# Nanobody changes against an Ancylobacter ribbon-helix-helix protein

The target is a ribbon-helix-helix domain-containing protein from Ancylobacter.

Target sequence: MAKSINKHSIMVGERKTSISLEPEFFGAIKDIARRERMPLGALAQEIDANRNSGTNLSAAIRLYVLADLQRRLEV

Starting nanobody, numbered sequentially along the chain: EVQLVESGGGVVQPGRSLRLSCAASGFTIKNYGMSWVRQAPGKGLEWIGDISIFGKTDYNPSLKSLVTISRDDSTNTLYLQMNSLRAEDTAIYYCAKGRGMSSSVLDLWGKGTLVTVSS

A model of the two together, with the target as the first chain:
């Protein structure tokens, strides 16, 4: 059975949080954090602060990755 | 050719409602945090509220019961609904674009639309 989602432990603010992301999305959010010159946990904290309460953090990260890609295509 | 154009301002009587529009061109508003800000005559800028890329709204506590921000992604338009307007709401109303998912850094502003609340 092929795995499509991996668990990752990250620091969101001062708490350790487990997020479930496909490898492609986890790679993408790490690349974004590197490009923004910020720790992954700090980026995740900002995403957490801006998401709706009905959207879990993993889903918000996927949406953030999509928005980032769409912004970059608008050059 | 990236721009924001506000509309819907004008003279309105106290107690009435008004909806302002902000048409965006050259970028897709759903991918950025967006804000409404106003400036009353002779005063500084006053933040009204924001909407994030996730649709989360946040408002100035003093205005929270009177305003609603919404976004129509199909028309690339941001809205500000204002209710129970008062003379003190007379101002130029600006929409502004965030650099990223939130409005912590605003990097594009419209020219504004004037709302005058007067009998």
């Amino acid at each position: 059975m092929a795995k499509s989602i991996n668990k990752h432990s990250i620091m969101v603010g001062e708490r350790k949080t487990s997020i479930s992301l496909e490898p492609e999305f986890f790679g993408a959010i790490k690349d974004i954090a590197r490009r923004e010159r910020m720790p992954l946990g700090a980026l995740a904290q900002e995403i957490d602060a801006n998401r709706n309460s009905g959207t879990n953090l993993s889903a918000a990260i996927r949406l953030y990755v999509l928005a980032d890609l769409q912004r970059r295509l608008e050059v | 050719e990236v721009q924001l154009v506000e509309s819907g301002g004008g003279v309105v009587q106290p107690g009435r409602s008004l909806r302002l529009s902000c048409a965006a061109s050259g970028f897709t508003i759903k991918n950025y945090g967006m804000s409404w800000v106003r400036q009353a005559p002779g005063k500084g800028l006053e933040w009204i509220g924001d909407i994030s890329i996730f649709g989360k709204t946040d408002y100035n506590p003093s205005l929270k019961s009177l305003v609603t921000i919404s976004r129509d992604d199909s028309t690339n338009t941001l809205y500000l609904q204002m209710n129970s307007l008062r003379a003190e709401d007379t101002a130029i109303y600006y929409c502004a674009k965030g650099r990223g998912m939130s409005s912590s850094v605003l990097d594009l502003w419209g020219k504004g639309t004037l709302v005058t609340v007067s009998s």

All structures and effects on binding described here come from computation, not experiment.

## Step 1: N31Q

N31Q lengthens an amide side chain in the binder's CDR1. Asn31 rests against Ala67, Gln70 and Arg71 on a target helix, hydrogen bonding to Gln70 and, through its backbone, to Arg71.

Predicted binding is greatly reduced, so Asn31 stays. The variant cannot be placed reliably on the target. One possibility is that the extra methylene pushes the amide out of hydrogen-bonding position while adding little packing surface.

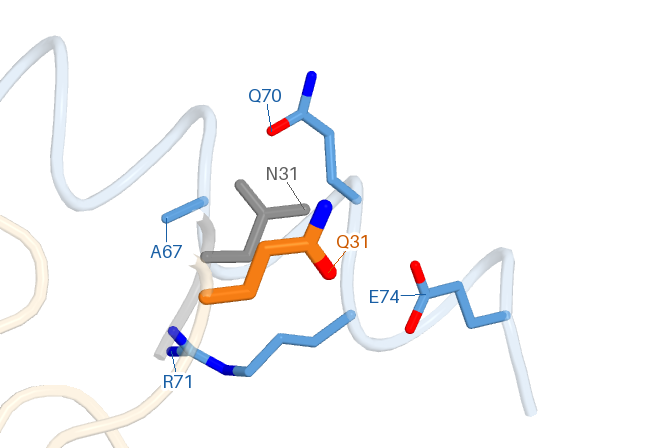
N31Q, with the old side chain in gray, the new one in orange and target Ala67, Gln70, Arg71 and Glu74 in blue. Only one of the repeated predictions is pictured each time, with dashes for its possible hydrogen bonds; only those that persist from model to model count as bonds in the text.

## Step 2: F54L

In CDR2, F54L trades an aromatic ring for a smaller, branched side chain. Phe54 sits among target Ile47, Asn50, Arg51, Ala60 and Leu63, and its backbone hydrogen bonds to target Asn52.

The variant ranks lower than the parent sequence and is dropped. Leu54 keeps the backbone bond and some packing but no longer reaches Ile47 or Ala60, suggesting that it underfills this partly hydrophobic pocket.

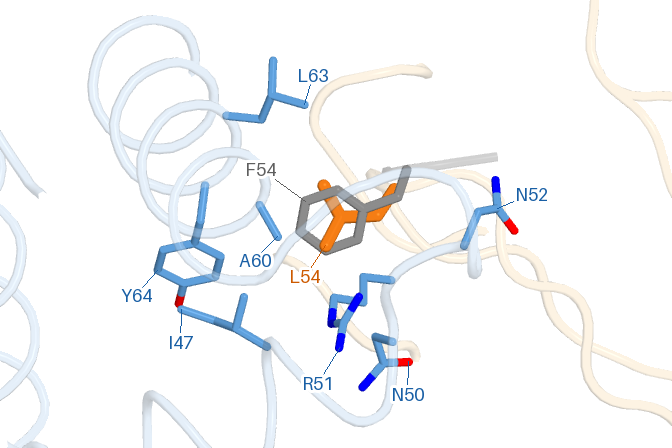
F54L among target Ile47, Asn50, Arg51, Ala60 and Leu63.

## Step 3: R99T

R99T replaces a long, positively charged CDR3 residue with a short, neutral one. Arg99 only grazes target Arg71.

Predicted affinity decreases, and the arginine is retained. There is no dependable model of the new complex, and the original marginal contact does not explain the loss.

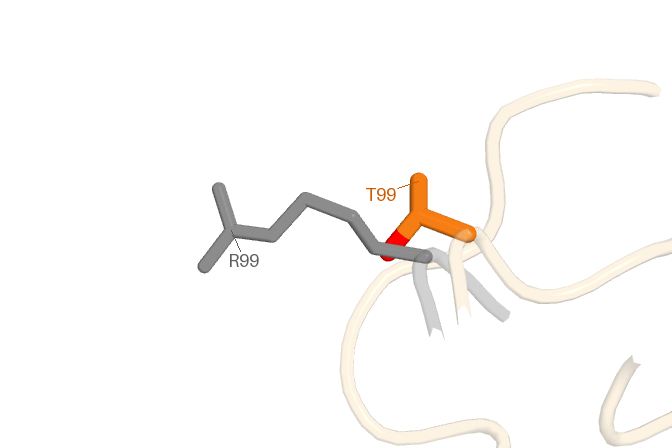
R99T, with no target residue near enough to be drawn.

## Step 4: N31W

N31W puts a large indole ring where the binder's Asn31 lies along target Ala67, Gln70 and Arg71 and hydrogen bonds to Gln70.

This design is predicted to bind more tightly and becomes the parent sequence. Trp31 extends the packing to target Leu66 and keeps the backbone bond to Arg71. The bond to Gln70 disappears, as does one from the backbone of binder Lys56 to target Asn52. Broader coverage of the helix probably outweighs these losses, a compensation that glutamine is unlikely to offer.

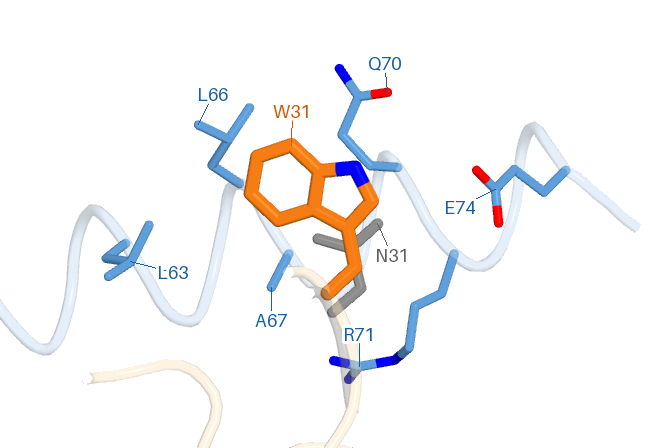
N31W beside target Leu66, Ala67, Gln70 and Arg71.

## Step 5: F54N

F54N introduces a small polar amide in place of the CDR2 ring that contacts target Ile47, Asn50, Arg51, Ala60 and Leu63.

The result is expected to be a much weaker binder, and Phe54 remains. The binding geometry is uncertain, but asparagine presumably offers too little nonpolar surface and is costly to remove from water.

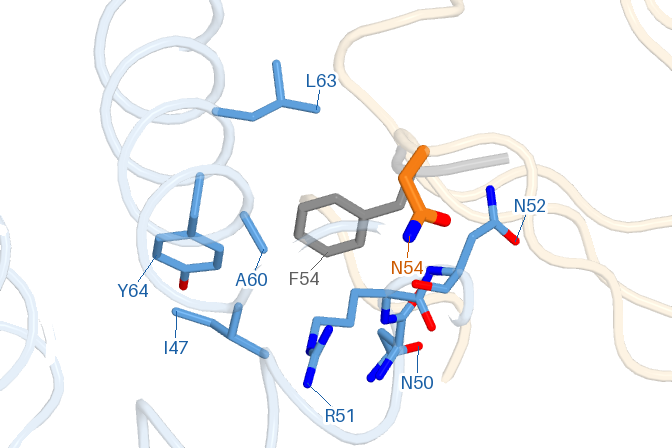
F54N laid onto the parent's pose, near target Ile47, Asn50, Arg51, Ala60 and Leu63.

## Step 6: S52N

S52N exchanges a hydroxyl for an amide in CDR2. The binder's Ser52 hydrogen bonds to the backbone of target Asn50.

Predicted binding is improved, and the change joins N31W in the parent sequence. Binder Asn52 preserves that bond and also bonds to the Asn50 side chain. An amide can both donate and accept hydrogen bonds, and the added pairing likely explains the gain, even though binder Phe54 loses touch with target Ile47.

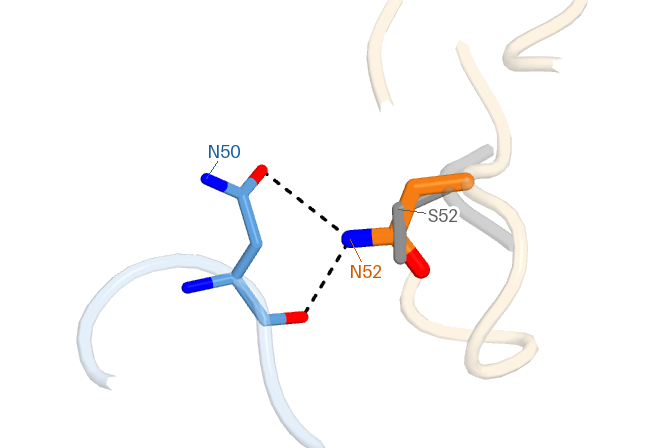
S52N next to target Asn50.

## Step 7: K56L

K56L makes a charged CDR2 position hydrophobic. In the parent, the Lys56 side chain donates a hydrogen bond to the backbone of target Ala49.

The variant is predicted to bind more weakly and is set aside. Leu56 leans on target Asn50, but its side chain cannot hydrogen bond, and the packing appears to be insufficient compensation.

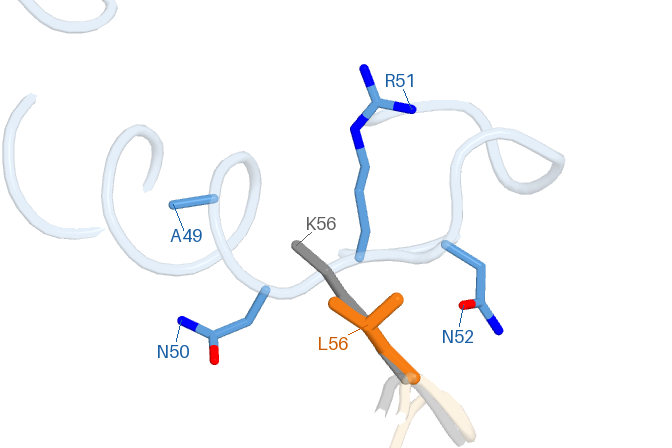
K56L alongside target Ala49, Asn50, Arg51 and Asn52.

## Step 8: I53L

I53L moves the branch point of a hydrophobic CDR2 side chain. Ile53 lies against target Tyr64.

Predicted binding is essentially unchanged, so the parent sequence keeps Ile53. Leu53 touches target Leu63 and Ala67 as well as Tyr64. Either isomer seems to cover this nonpolar patch adequately, and touching more residues need not raise predicted affinity.

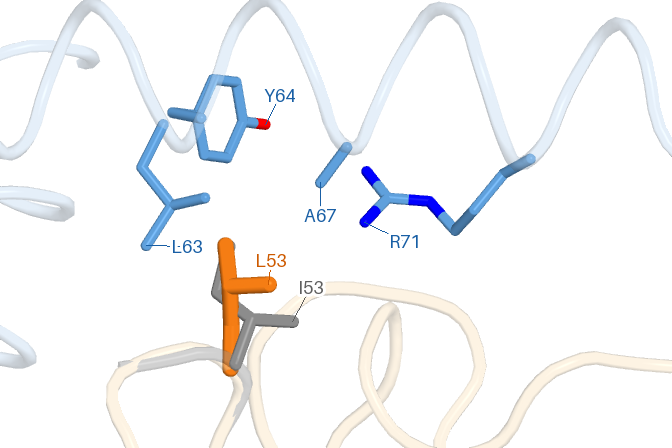
I53L facing target Leu63, Tyr64, Ala67 and Arg71.

## Step 9: Y32I

Y32I substitutes a branched aliphatic residue for the CDR1 tyrosine that rests on target Arg71.

Predicted affinity decreases, and Tyr32 stays. Ile32 still meets Arg71, and binder Ile53 gains contact with target Ala67, but binder Asn52 loses its bond to the side chain of target Asn50. A flat aromatic ring may suit arginine better, and the altered CDR2 contacts hint that the nanobody sits a little differently.

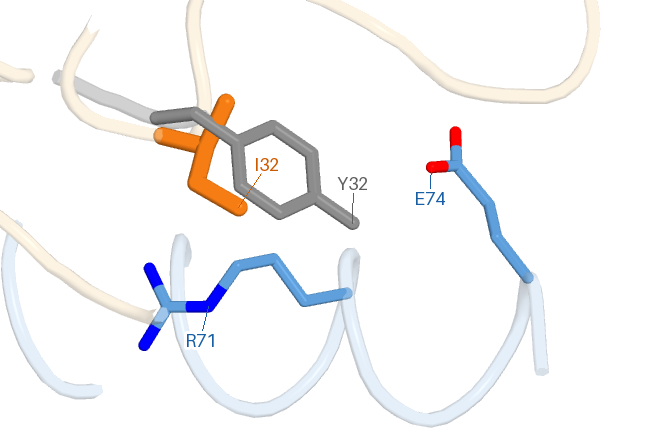
Y32I near target Arg71 and Glu74.

## Step 10: N52Y

N52Y brings a phenol ring to binder position 52, where asparagine hydrogen bonds to the backbone and side chain of target Asn50.

The design ranks far lower and is discarded. Tyr52 presses against Asn50 without those bonds, and binder Ile53 loses contact with target Tyr64. The ring may be too bulky to let CDR2 settle closely.

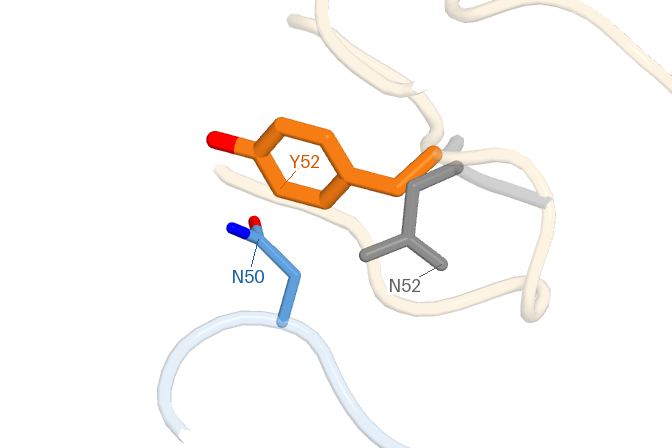
N52Y beside target Asn50.

## Step 11: N52H

N52H places a smaller, polar ring at the same CDR2 position, replacing the amide that bonds to the backbone and side chain of target Asn50.

Predicted binding is sharply reduced, so the binder keeps Asn52. His52 contacts Asn50 and bonds to its side chain, but the bond to its backbone is gone, and binder Ile53 again parts from target Tyr64. Tyrosine causes these same losses, suggesting that the site needs a compact residue able to bond to the target backbone.

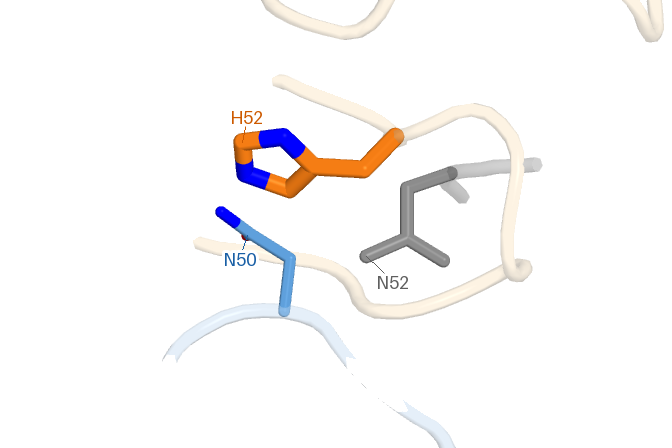
N52H beside target Asn50.

## Step 12: T28R

T28R installs a long, positive side chain in CDR1. Thr28 hydrogen bonds to target Glu74 through both its hydroxyl and its backbone.

Predicted affinity decreases steeply, and Thr28 is retained. No trustworthy bound arrangement emerges. Threonine's short reach probably lets its hydroxyl and backbone hold the carboxylate together, a geometry that an opposite charge alone may not replace.

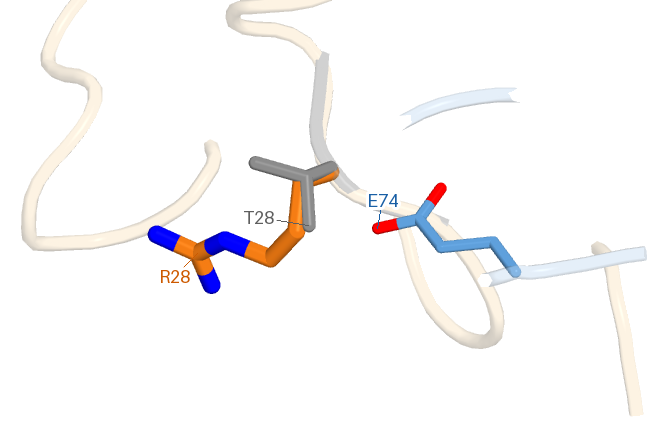
T28R laid onto the parent's pose, with target Glu74.

## Step 13: F54V

F54V puts a short, branched hydrophobic residue in CDR2, where Phe54 now contacts target Asn50, Arg51, Ala60 and Leu63.

The variant is predicted to bind far more weakly and is not carried forward. Its contacts cannot be assigned with confidence. Valine is smaller than leucine and plausibly leaves even more of the pocket empty.

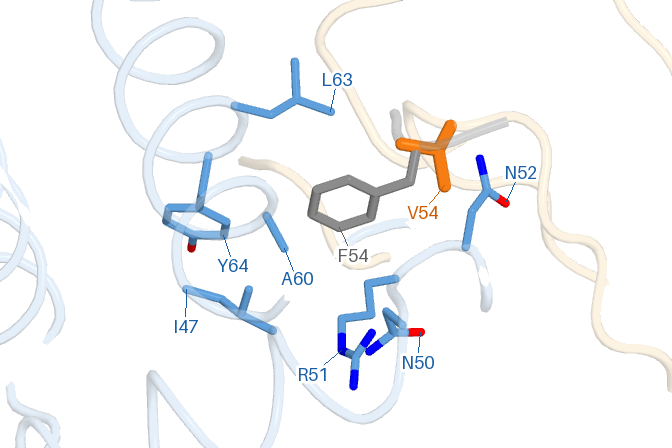
F54V among target Asn50, Arg51, Ala60 and Leu63.

## Step 14: K56S

K56S replaces the CDR2 lysine that reaches the backbone of target Ala49 with a short polar residue.

This is expected to be a weaker binder, so Lys56 stays. The backbone of Ser56 hydrogen bonds to target Asn52, but the Ala49 bond is lost, as it is with leucine. Lysine's reach and charged tip are therefore the likely useful features.

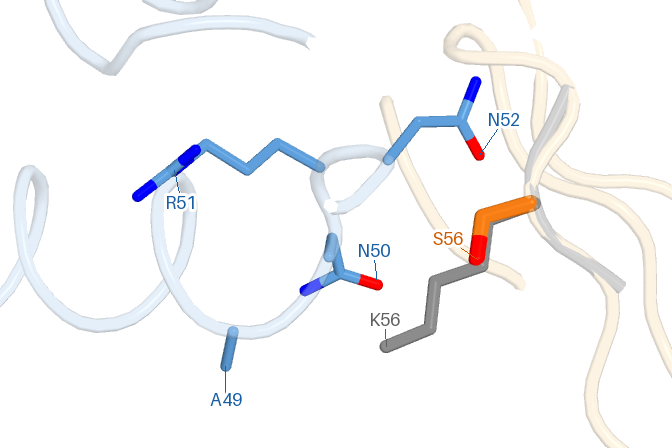
K56S alongside target Ala49, Asn50, Arg51 and Asn52.

## Step 15: Y32G

Y32G removes the CDR1 side chain that lies against target Arg71.

The change ranks lower, leaving the parent sequence as it is. Gly32 makes scant contact with Arg71, although binder Ile53 again picks up target Ala67. Together with the isoleucine result, this suggests that the tyrosine ring supplies something neither replacement provides.

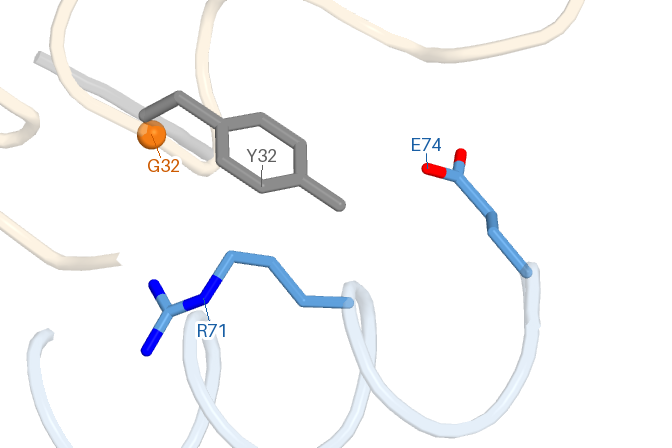
Y32G near target Arg71 and Glu74.

## Step 16: F27R

F27R turns an aromatic CDR1 residue into a positively charged one. Phe27 only brushes target Glu74.

Predicted affinity increases, and the change enters the parent sequence. Arg27 lies against Glu74, while binder Tyr32 regains a hydrogen bond to Glu74 seen in the starting design. Charge attraction may help, although no salt bridge is identified. Unlike T28R, this change brings arginine near the glutamate while leaving Thr28 in place.

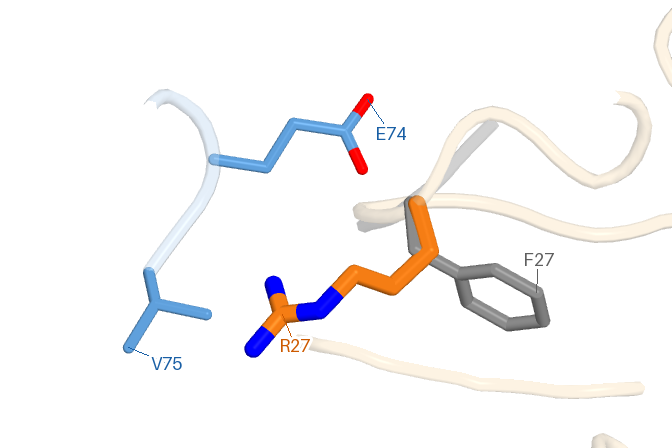
F27R next to target Glu74 and Val75.

## Step 17: F54Y

F54Y adds a hydroxyl to the CDR2 ring that sits among target Asn50, Arg51, Ala60 and Leu63.

Predicted binding is greatly reduced, and Phe54 is kept. The modelled complex is too uncertain to show why. The hydroxyl may crowd the pocket or become buried without a hydrogen-bonding partner.

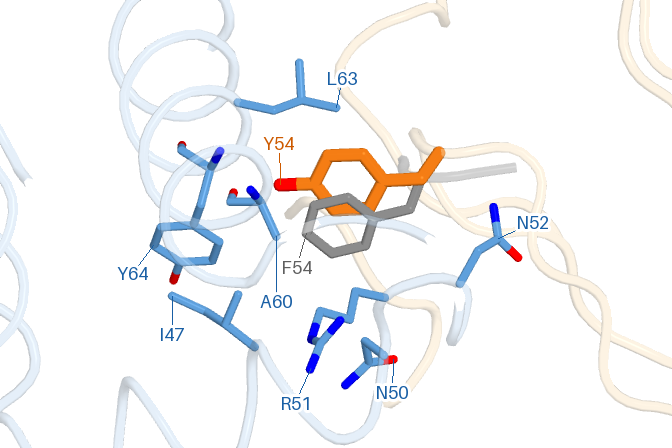
F54Y laid onto the parent's pose, near target Asn50, Arg51, Ala60 and Leu63.

## The final design

The best design carries F27R, N31W and S52N. It ranks far higher than the starting nanobody, and its interface is predicted with confidence.

Final sequence: EVQLVESGGGVVQPGRSLRLSCAASGRTIKWYGMSWVRQAPGKGLEWIGDINIFGKTDYNPSLKSLVTISRDDSTNTLYLQMNSLRAEDTAIYYCAKGRGMSSSVLDLWGKGTLVTVSS

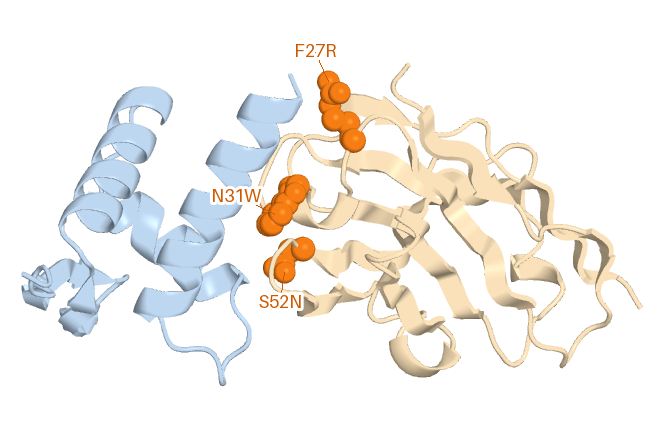
The final complex, with the target in pale blue, the binder in pale orange and the side chains that differ from the start as orange spheres.

## What this target wants from a binder

Along the target helix from Leu66 to Glu74, the predictions favor broad aromatic side chains in CDR1: tryptophan at 31 to cover the helix, and tyrosine at 32 against target Arg71. Around target Glu74, they favor a short hydrogen-bonding threonine at binder position 28, with arginine beside it at 27.

In CDR2, phenylalanine at 54 is preferred to every replacement tried, apparently because it fills the pocket formed by target Asn50, Arg51, Ala60 and Leu63. Binder position 52 does best with a compact amide that bonds to the backbone and side chain of target Asn50, and position 56 with a lysine that reaches the backbone of target Ala49. Position 53 accepts isoleucine or leucine against target Tyr64.

In CDR3, Met101 covers target Glu46, Ile47, Asn50 and Tyr64, though no step tests its importance. Arginine is favored over threonine at binder position 99 despite making little contact.

The predictions argue against smaller or more polar residues at binder position 54, rings at 52, glutamine at 31, arginine at 28, and giving up Tyr32 or Lys56. Overall, they favor added surface and complementary charge along the target helix, combined with a close, uncrowded fit around target Asn50.